The target was an HPt domain-containing protein from Rhodospirillales.

Target sequence: MDRDVSAIEAQIQAKLRDSFLASAQERLDLSINAFEEFVAERGEDALDAVARANHDLKGMGDSFGFPSITLIAMRIEEVLKSSPAGEPGPAQGLRECFQLMNSILAEGTDPGVEATAQQLG

Starting nanobody, numbered sequentially along the chain: QVQLQESGGGLVQPGGSLRLSCAASGFTVSDYAMGWFRQAPGKEREFVAASMSKFGITNYADSVKGRFTISTDNAKNTVYLQMNSLNSGDTAVYYCAALPKEALGGEISVSDFYWGQGTQVTVSS

All structures and binding outcomes described here were computed predictions rather than measurements.

## Mutant 1: position 55

The first change was phenylalanine 55 to tryptophan, in the binder's CDR2. Phe55 lay against target Gly59, Met60, Ser63 and Phe64, with its backbone hydrogen-bonded to Arg27. The mutant was predicted to bind better and became the parent, the design on which further changes were built. Trp55 kept those contacts and also reached target Asp56, suggesting that the larger ring covered more of this helix.

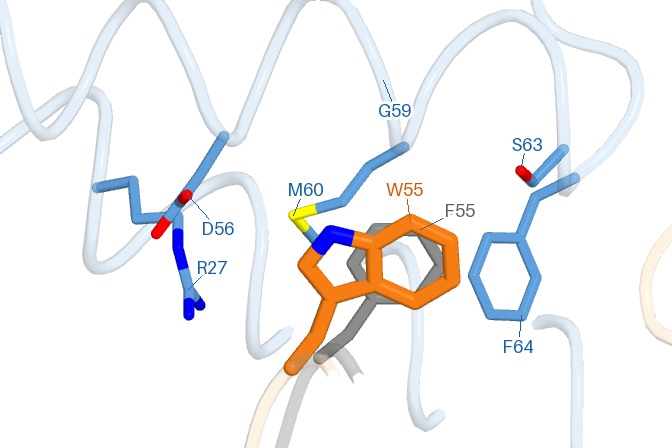
Phenylalanine 55 (gray) to tryptophan (orange), with target residues including Asp56, Met60 and Phe64 in blue. Throughout, dashed lines are the polar contacts of just the one model drawn; the discussion ignores those that don't recur across predictions.

## Mutant 2: position 107

In CDR3, glutamate 107 was changed to aspartate. Glu107 only grazed target Gln13. Predicted binding was unchanged, and the parent was kept. Asp107 made equally light contact, so shortening this acid probably mattered little.

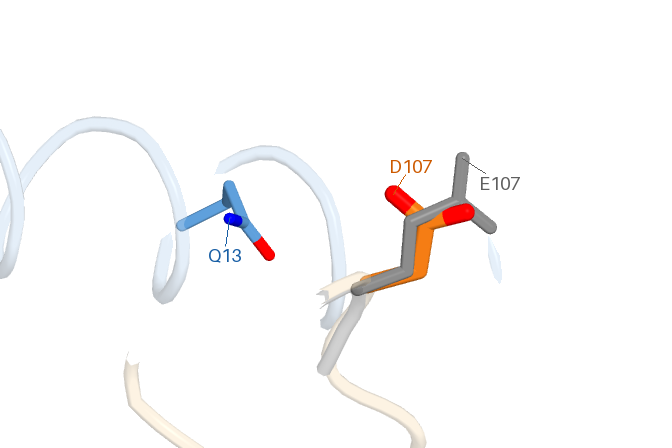
Glutamate 107 to aspartate, with target Gln13.

## Mutant 3: positions 57, 59 and 108

This mutant combined isoleucine 57 to alanine and asparagine 59 to threonine in CDR2 with isoleucine 108 to tyrosine in CDR3. Ile57 touched target Ser23 and Phe64, Asn59 hydrogen-bonded to target Lys15 and Ser19, and Ile108 rested on target Ile12 and Gln13. Predicted affinity was lower, and the changes were dropped. The mutant could not be placed reliably on the target, leaving the cause unresolved.

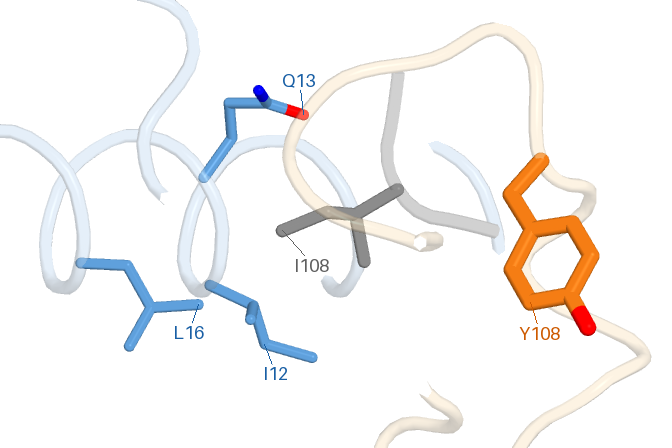
Isoleucine 108 to tyrosine, overlaid on the parent's pose, with target Ile12, Gln13 and Leu16.

## Mutant 4: position 104

Leucine 104, a CDR3 residue resting against target Leu16, was changed to threonine. The change was predicted to be deleterious and was discarded. Thr104 made no consistent contact, and the binder shifted, losing hydrogen bonds to target Lys15 and Ser63. Threonine was probably too short and polar to replace leucine's hydrophobic contact.

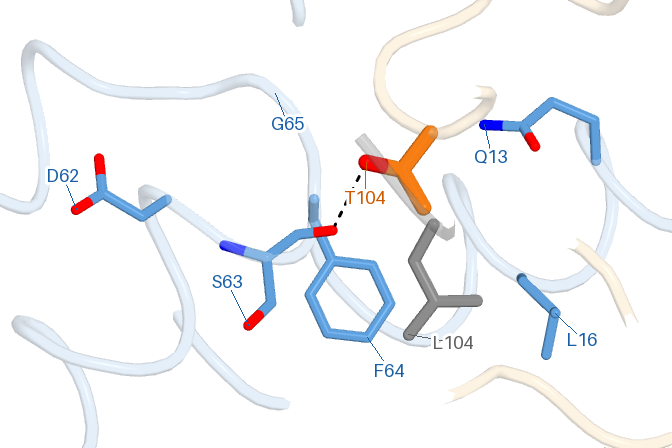
Leucine 104 to threonine, with target Gln13, Leu16 and Phe64.

## Mutant 5: position 101

Next came lysine 101 to methionine, in CDR3. Lys101 only brushed target Ser63. This mutant was expected to be a stronger binder and became the parent. Met101 settled against target Phe64, and the binder moved. Its Trp55 and Glu102 gained hydrogen bonds to target Ser63, while bonds to target Lys15 were lost. Binder Glu44 also left the similarly charged target Asp4. An uncharged side chain probably suited the aromatic surface better than lysine did.

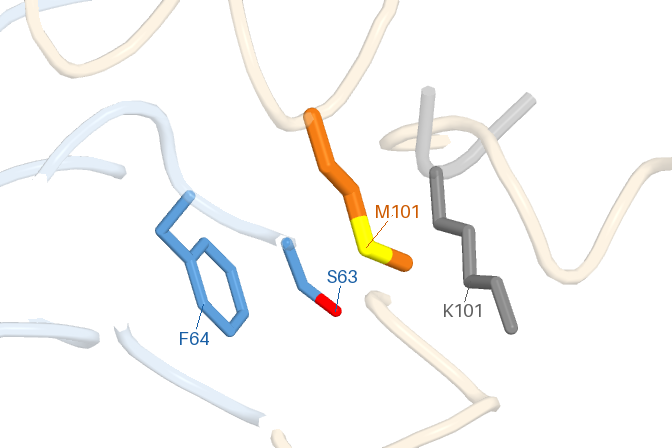
Lysine 101 to methionine, with target Ser63 and Phe64.

## Mutant 6: position 101

Methionine 101, now lying on target Phe64, was changed to glutamine. The change was predicted to be neutral, so methionine stayed. Gln101 met the same ring, suggesting that a long, uncharged side chain sufficed even with a polar tip. Binder Trp55 lost its hydrogen bond to target Ser63 at no evident cost.

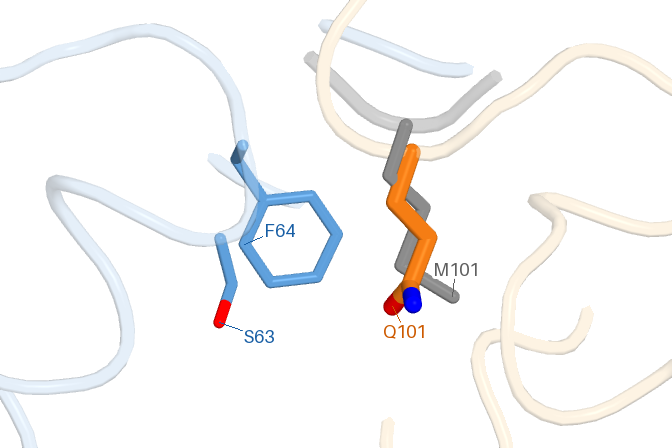
Methionine 101 to glutamine, with target Ser63 and Phe64.

## Mutant 7: position 102

Glutamate 102 in CDR3 was changed to phenylalanine. Glu102 shared a backbone-to-backbone hydrogen bond with target Ser63. Predicted affinity was about the same, and the parent stood. Phe102 kept that bond, which likely explained the tolerance, since very different residues offer the same backbone groups.

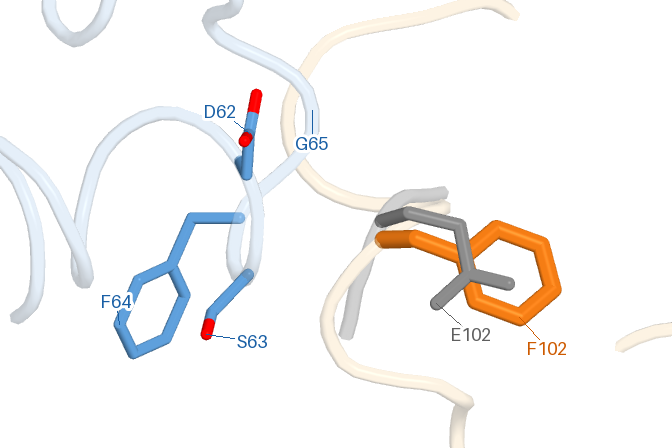
Glutamate 102 to phenylalanine, with target Asp62 through Gly65.

## Mutant 8: positions 102, 105 and 113

Three CDR3 changes came together: glutamate 102 to glutamine, glycine 105 to glutamine and phenylalanine 113 to arginine. Glu102 and Gly105 made backbone hydrogen bonds with target Ser63 and Phe64, respectively, while Phe113 touched target Glu9. The mutant was predicted to bind worse and was set aside. In a shifted pose, Gln105 bonded to the backbone of target Asp62 and Ser63, but Gln102 and Arg113 found no lasting partner, and binder Met101 left target Phe64. Those losses may have outweighed the gains, though no single change could be blamed.

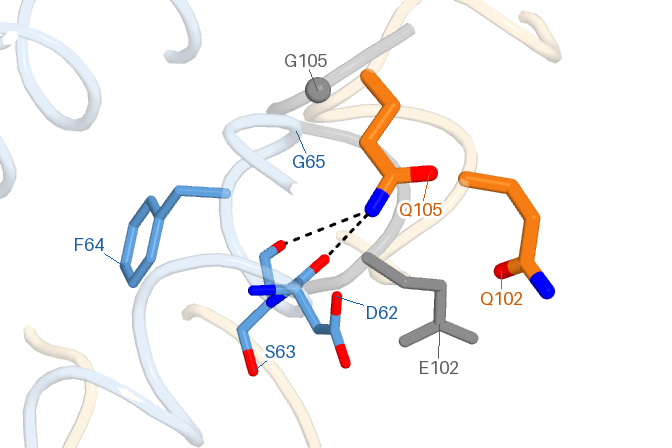
Glycine 105 and glutamate 102 to glutamine, with the parent overlaid on the new pose beside target Asp62 through Gly65.

## Mutant 9: positions 52 and 105

Methionine 52 to tyrosine, in CDR2, was paired with glycine 105 to valine. Met52 touched target Ser19 and Phe64, and Gly105 bonded to the latter's backbone. Predicted binding was reduced, and neither change was kept. Tyr52 lay against target Leu16 and Phe64, but Val105 only skimmed the target, and the repositioned binder lost hydrogen bonds to target Ser63. Added bulk at either position could have displaced CDR3.

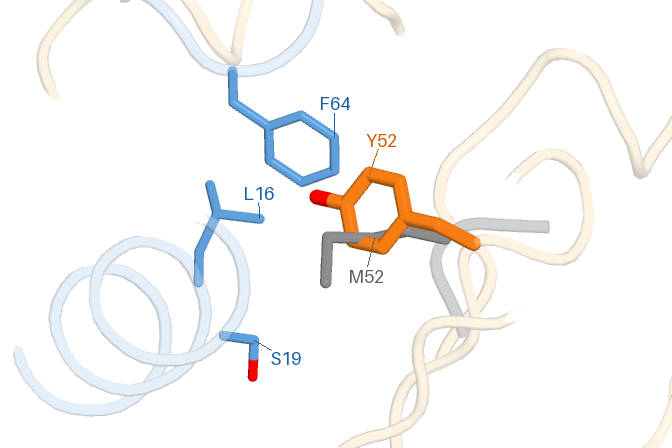
Methionine 52 to tyrosine, with target Leu16, Ser19 and Phe64.

## Mutant 10: positions 50, 57 and 105

The changes were alanine 50 to glycine, isoleucine 57 to tyrosine and glycine 105 to arginine. In CDR2, Ala50 lightly touched target Leu16 and Ile57 lay along target Ser19 and Ser23, while CDR3's Gly105 bonded to target Phe64. The mutant was expected to be a much weaker binder and was dropped. No dependable pose emerged to explain why, although crowding by the larger side chains was plausible.

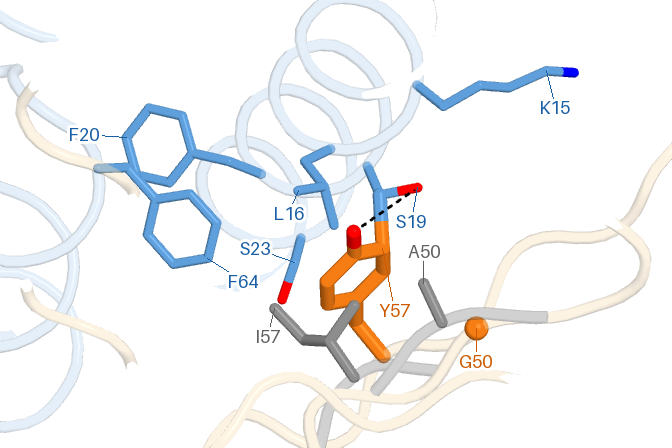
Isoleucine 57 to tyrosine and alanine 50 to glycine, with target Leu16, Ser19, Ser23 and Phe64.

## Mutant 11: positions 52 and 57

Methionine 52 was changed to valine and isoleucine 57 to asparagine. Both old residues touched target Ser19, with Met52 also reaching target Phe64 and Ile57 target Ser23. The pair was predicted to be deleterious, so the parent remained. Val52 still met target Phe64, and Asn57 hydrogen-bonded to target Ser19's backbone. However, binder Asn59 lost its bond to that serine, and binder Trp55 parted from target Ser63. The shorter or more polar replacements may have fitted this surface less closely.

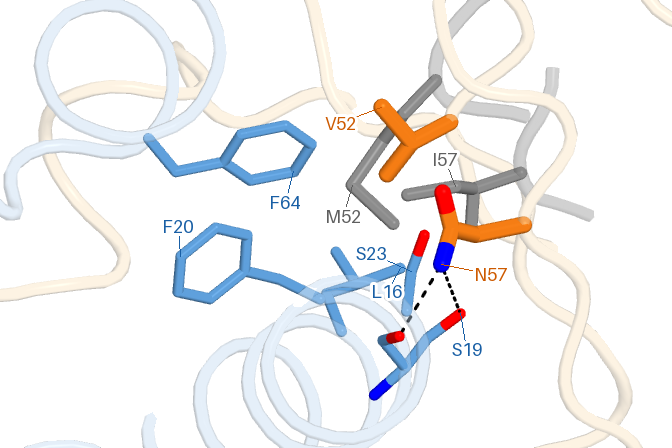
Isoleucine 57 to asparagine and methionine 52 to valine, with target Ser19, Ser23 and Phe64.

## Mutant 12: positions 102, 107 and 108

CDR3 received glutamate 102 to lysine, glutamate 107 to asparagine and isoleucine 108 to phenylalanine. Glu102 held its backbone bond to target Ser63, Glu107 had no stable partner, and Ile108 touched target Val5 and Gln13. Predicted affinity was higher, and all three changes entered the parent. The contacts did not explain this: Lys102 kept the backbone bond, Asn107 stayed free, and Phe108 only grazed target Gln13. Removing negative charge near target Asp62 may have helped, but that effect was not isolated.

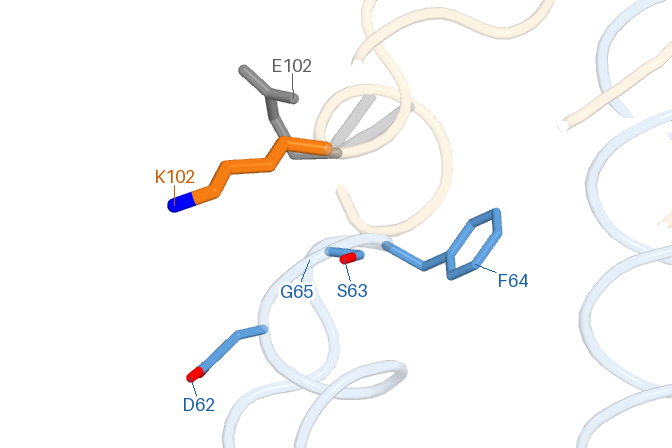
Glutamate 102 to lysine, with target Asp62 through Gly65.

## Mutant 13: position 113

Phenylalanine 113, by now resting on target Ile12, was changed to histidine. The mutant was predicted to bind worse, and phenylalanine stayed. His113 gave up that contact and hydrogen-bonded to target Glu9 and Gln13. Polar groups must shed water to pair up, so the new bonds probably repaid less than the hydrophobic ring had provided.

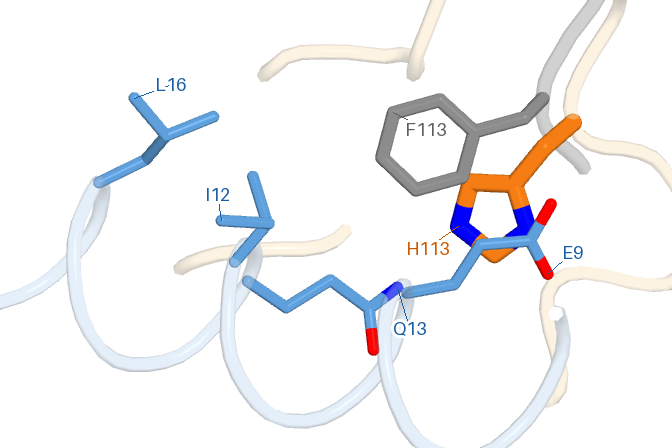
Phenylalanine 113 to histidine, with target Glu9, Ile12 and Gln13.

## Mutant 14: positions 33 and 110

Alanine 33 to valine in CDR1 accompanied valine 110 to tyrosine in CDR3. The old residues made only glancing contact with target Leu16 and Glu9, respectively. Predicted binding was improved, and both changes were carried forward. Val33 now pressed against target Leu16, while Tyr110 lay on target Glu9 and bonded to it through its own backbone. Target Ile12 gained contact with the binder's framework Phe47 but lost binder Phe113 and Trp115. Either larger side chain, or both, may have filled spare space.

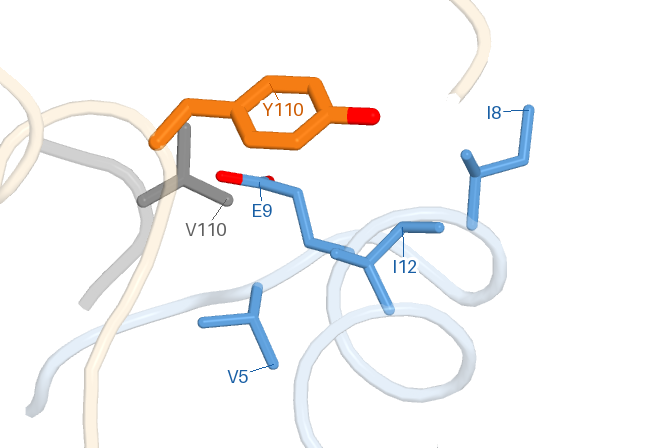
Valine 110 to tyrosine, with target Val5, Ile8, Glu9 and Ile12.

## Mutant 15: positions 102 and 110

Lysine 102 and tyrosine 110 were both changed to leucine. Lys102 bonded to the backbone of target Asp62 and Ser63 and touched Gly65, while Tyr110 engaged target Glu9. Predicted affinity was lower, and the parent was retained. Leu102 kept only the bond to target Ser63. Leu110 preserved its predecessor's contacts, but binder Phe47 left target Ile12. Losing lysine's reach or tyrosine's bulk could each have contributed.

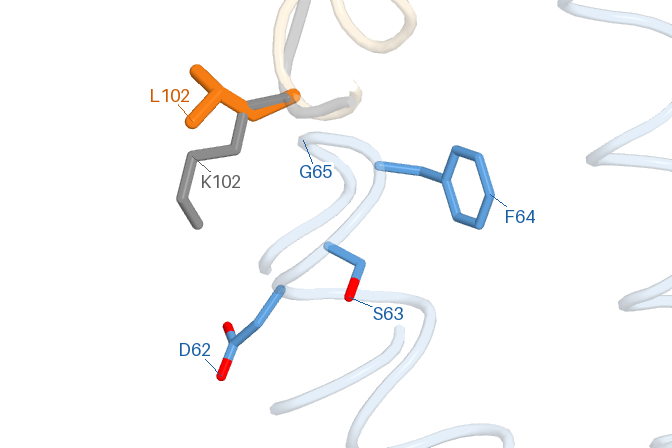
Lysine 102 to leucine, with target Asp62 through Gly65.

## The resulting design

Mutant 14 was the best overall and was predicted to bind far better than the starting nanobody, with a confidently modelled interface. It carried Val33, Trp55, Met101, Lys102, Asn107, Phe108 and Tyr110.

Final sequence: QVQLQESGGGLVQPGGSLRLSCAASGFTVSDYVMGWFRQAPGKEREFVAASMSKWGITNYADSVKGRFTISTDNAKNTVYLQMNSLNSGDTAVYYCAALPMKALGGNFSYSDFYWGQGTQVTVSS

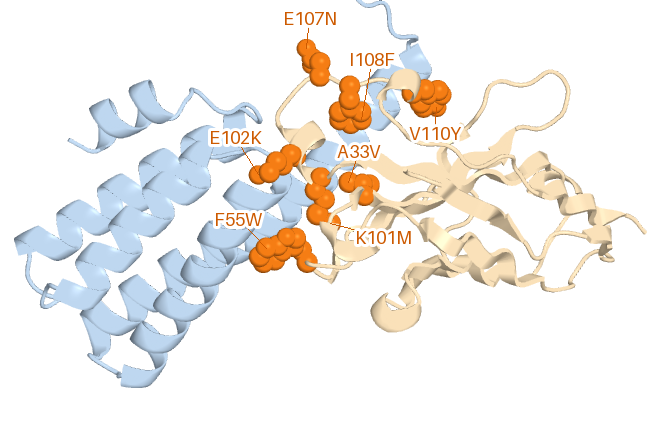
The final complex, with the target pale blue, the binder pale orange and the changed side chains as orange spheres.

The predictions favored hydrophobic cover for target Ile12, Leu16 and Phe64, supplied by binder Val33, Phe37, Phe47, Met52, Ile57, Met101, Leu104 and Phe108. Single changes gave the clearest preferences: a large aromatic at binder position 55, a long uncharged residue at 101, leucine over threonine at 104, and phenylalanine over histidine at 113. Around this core, binder Asn59 bonded to target Lys15 and Ser19, and the CDR3 backbone paired with target Ser63 and Phe64. Binder Val33, Lys102, Asn107, Phe108 and Tyr110 were favored only in combinations.

The predictions argued against giving up hydrophobic contact merely to add hydrogen bonds. They also disfavored every mutant that replaced binder Met52, Ile57 or Gly105. Although none of these was changed alone, the results favored keeping hydrophobic side chains of similar size at 52 and 57, and glycine at 105.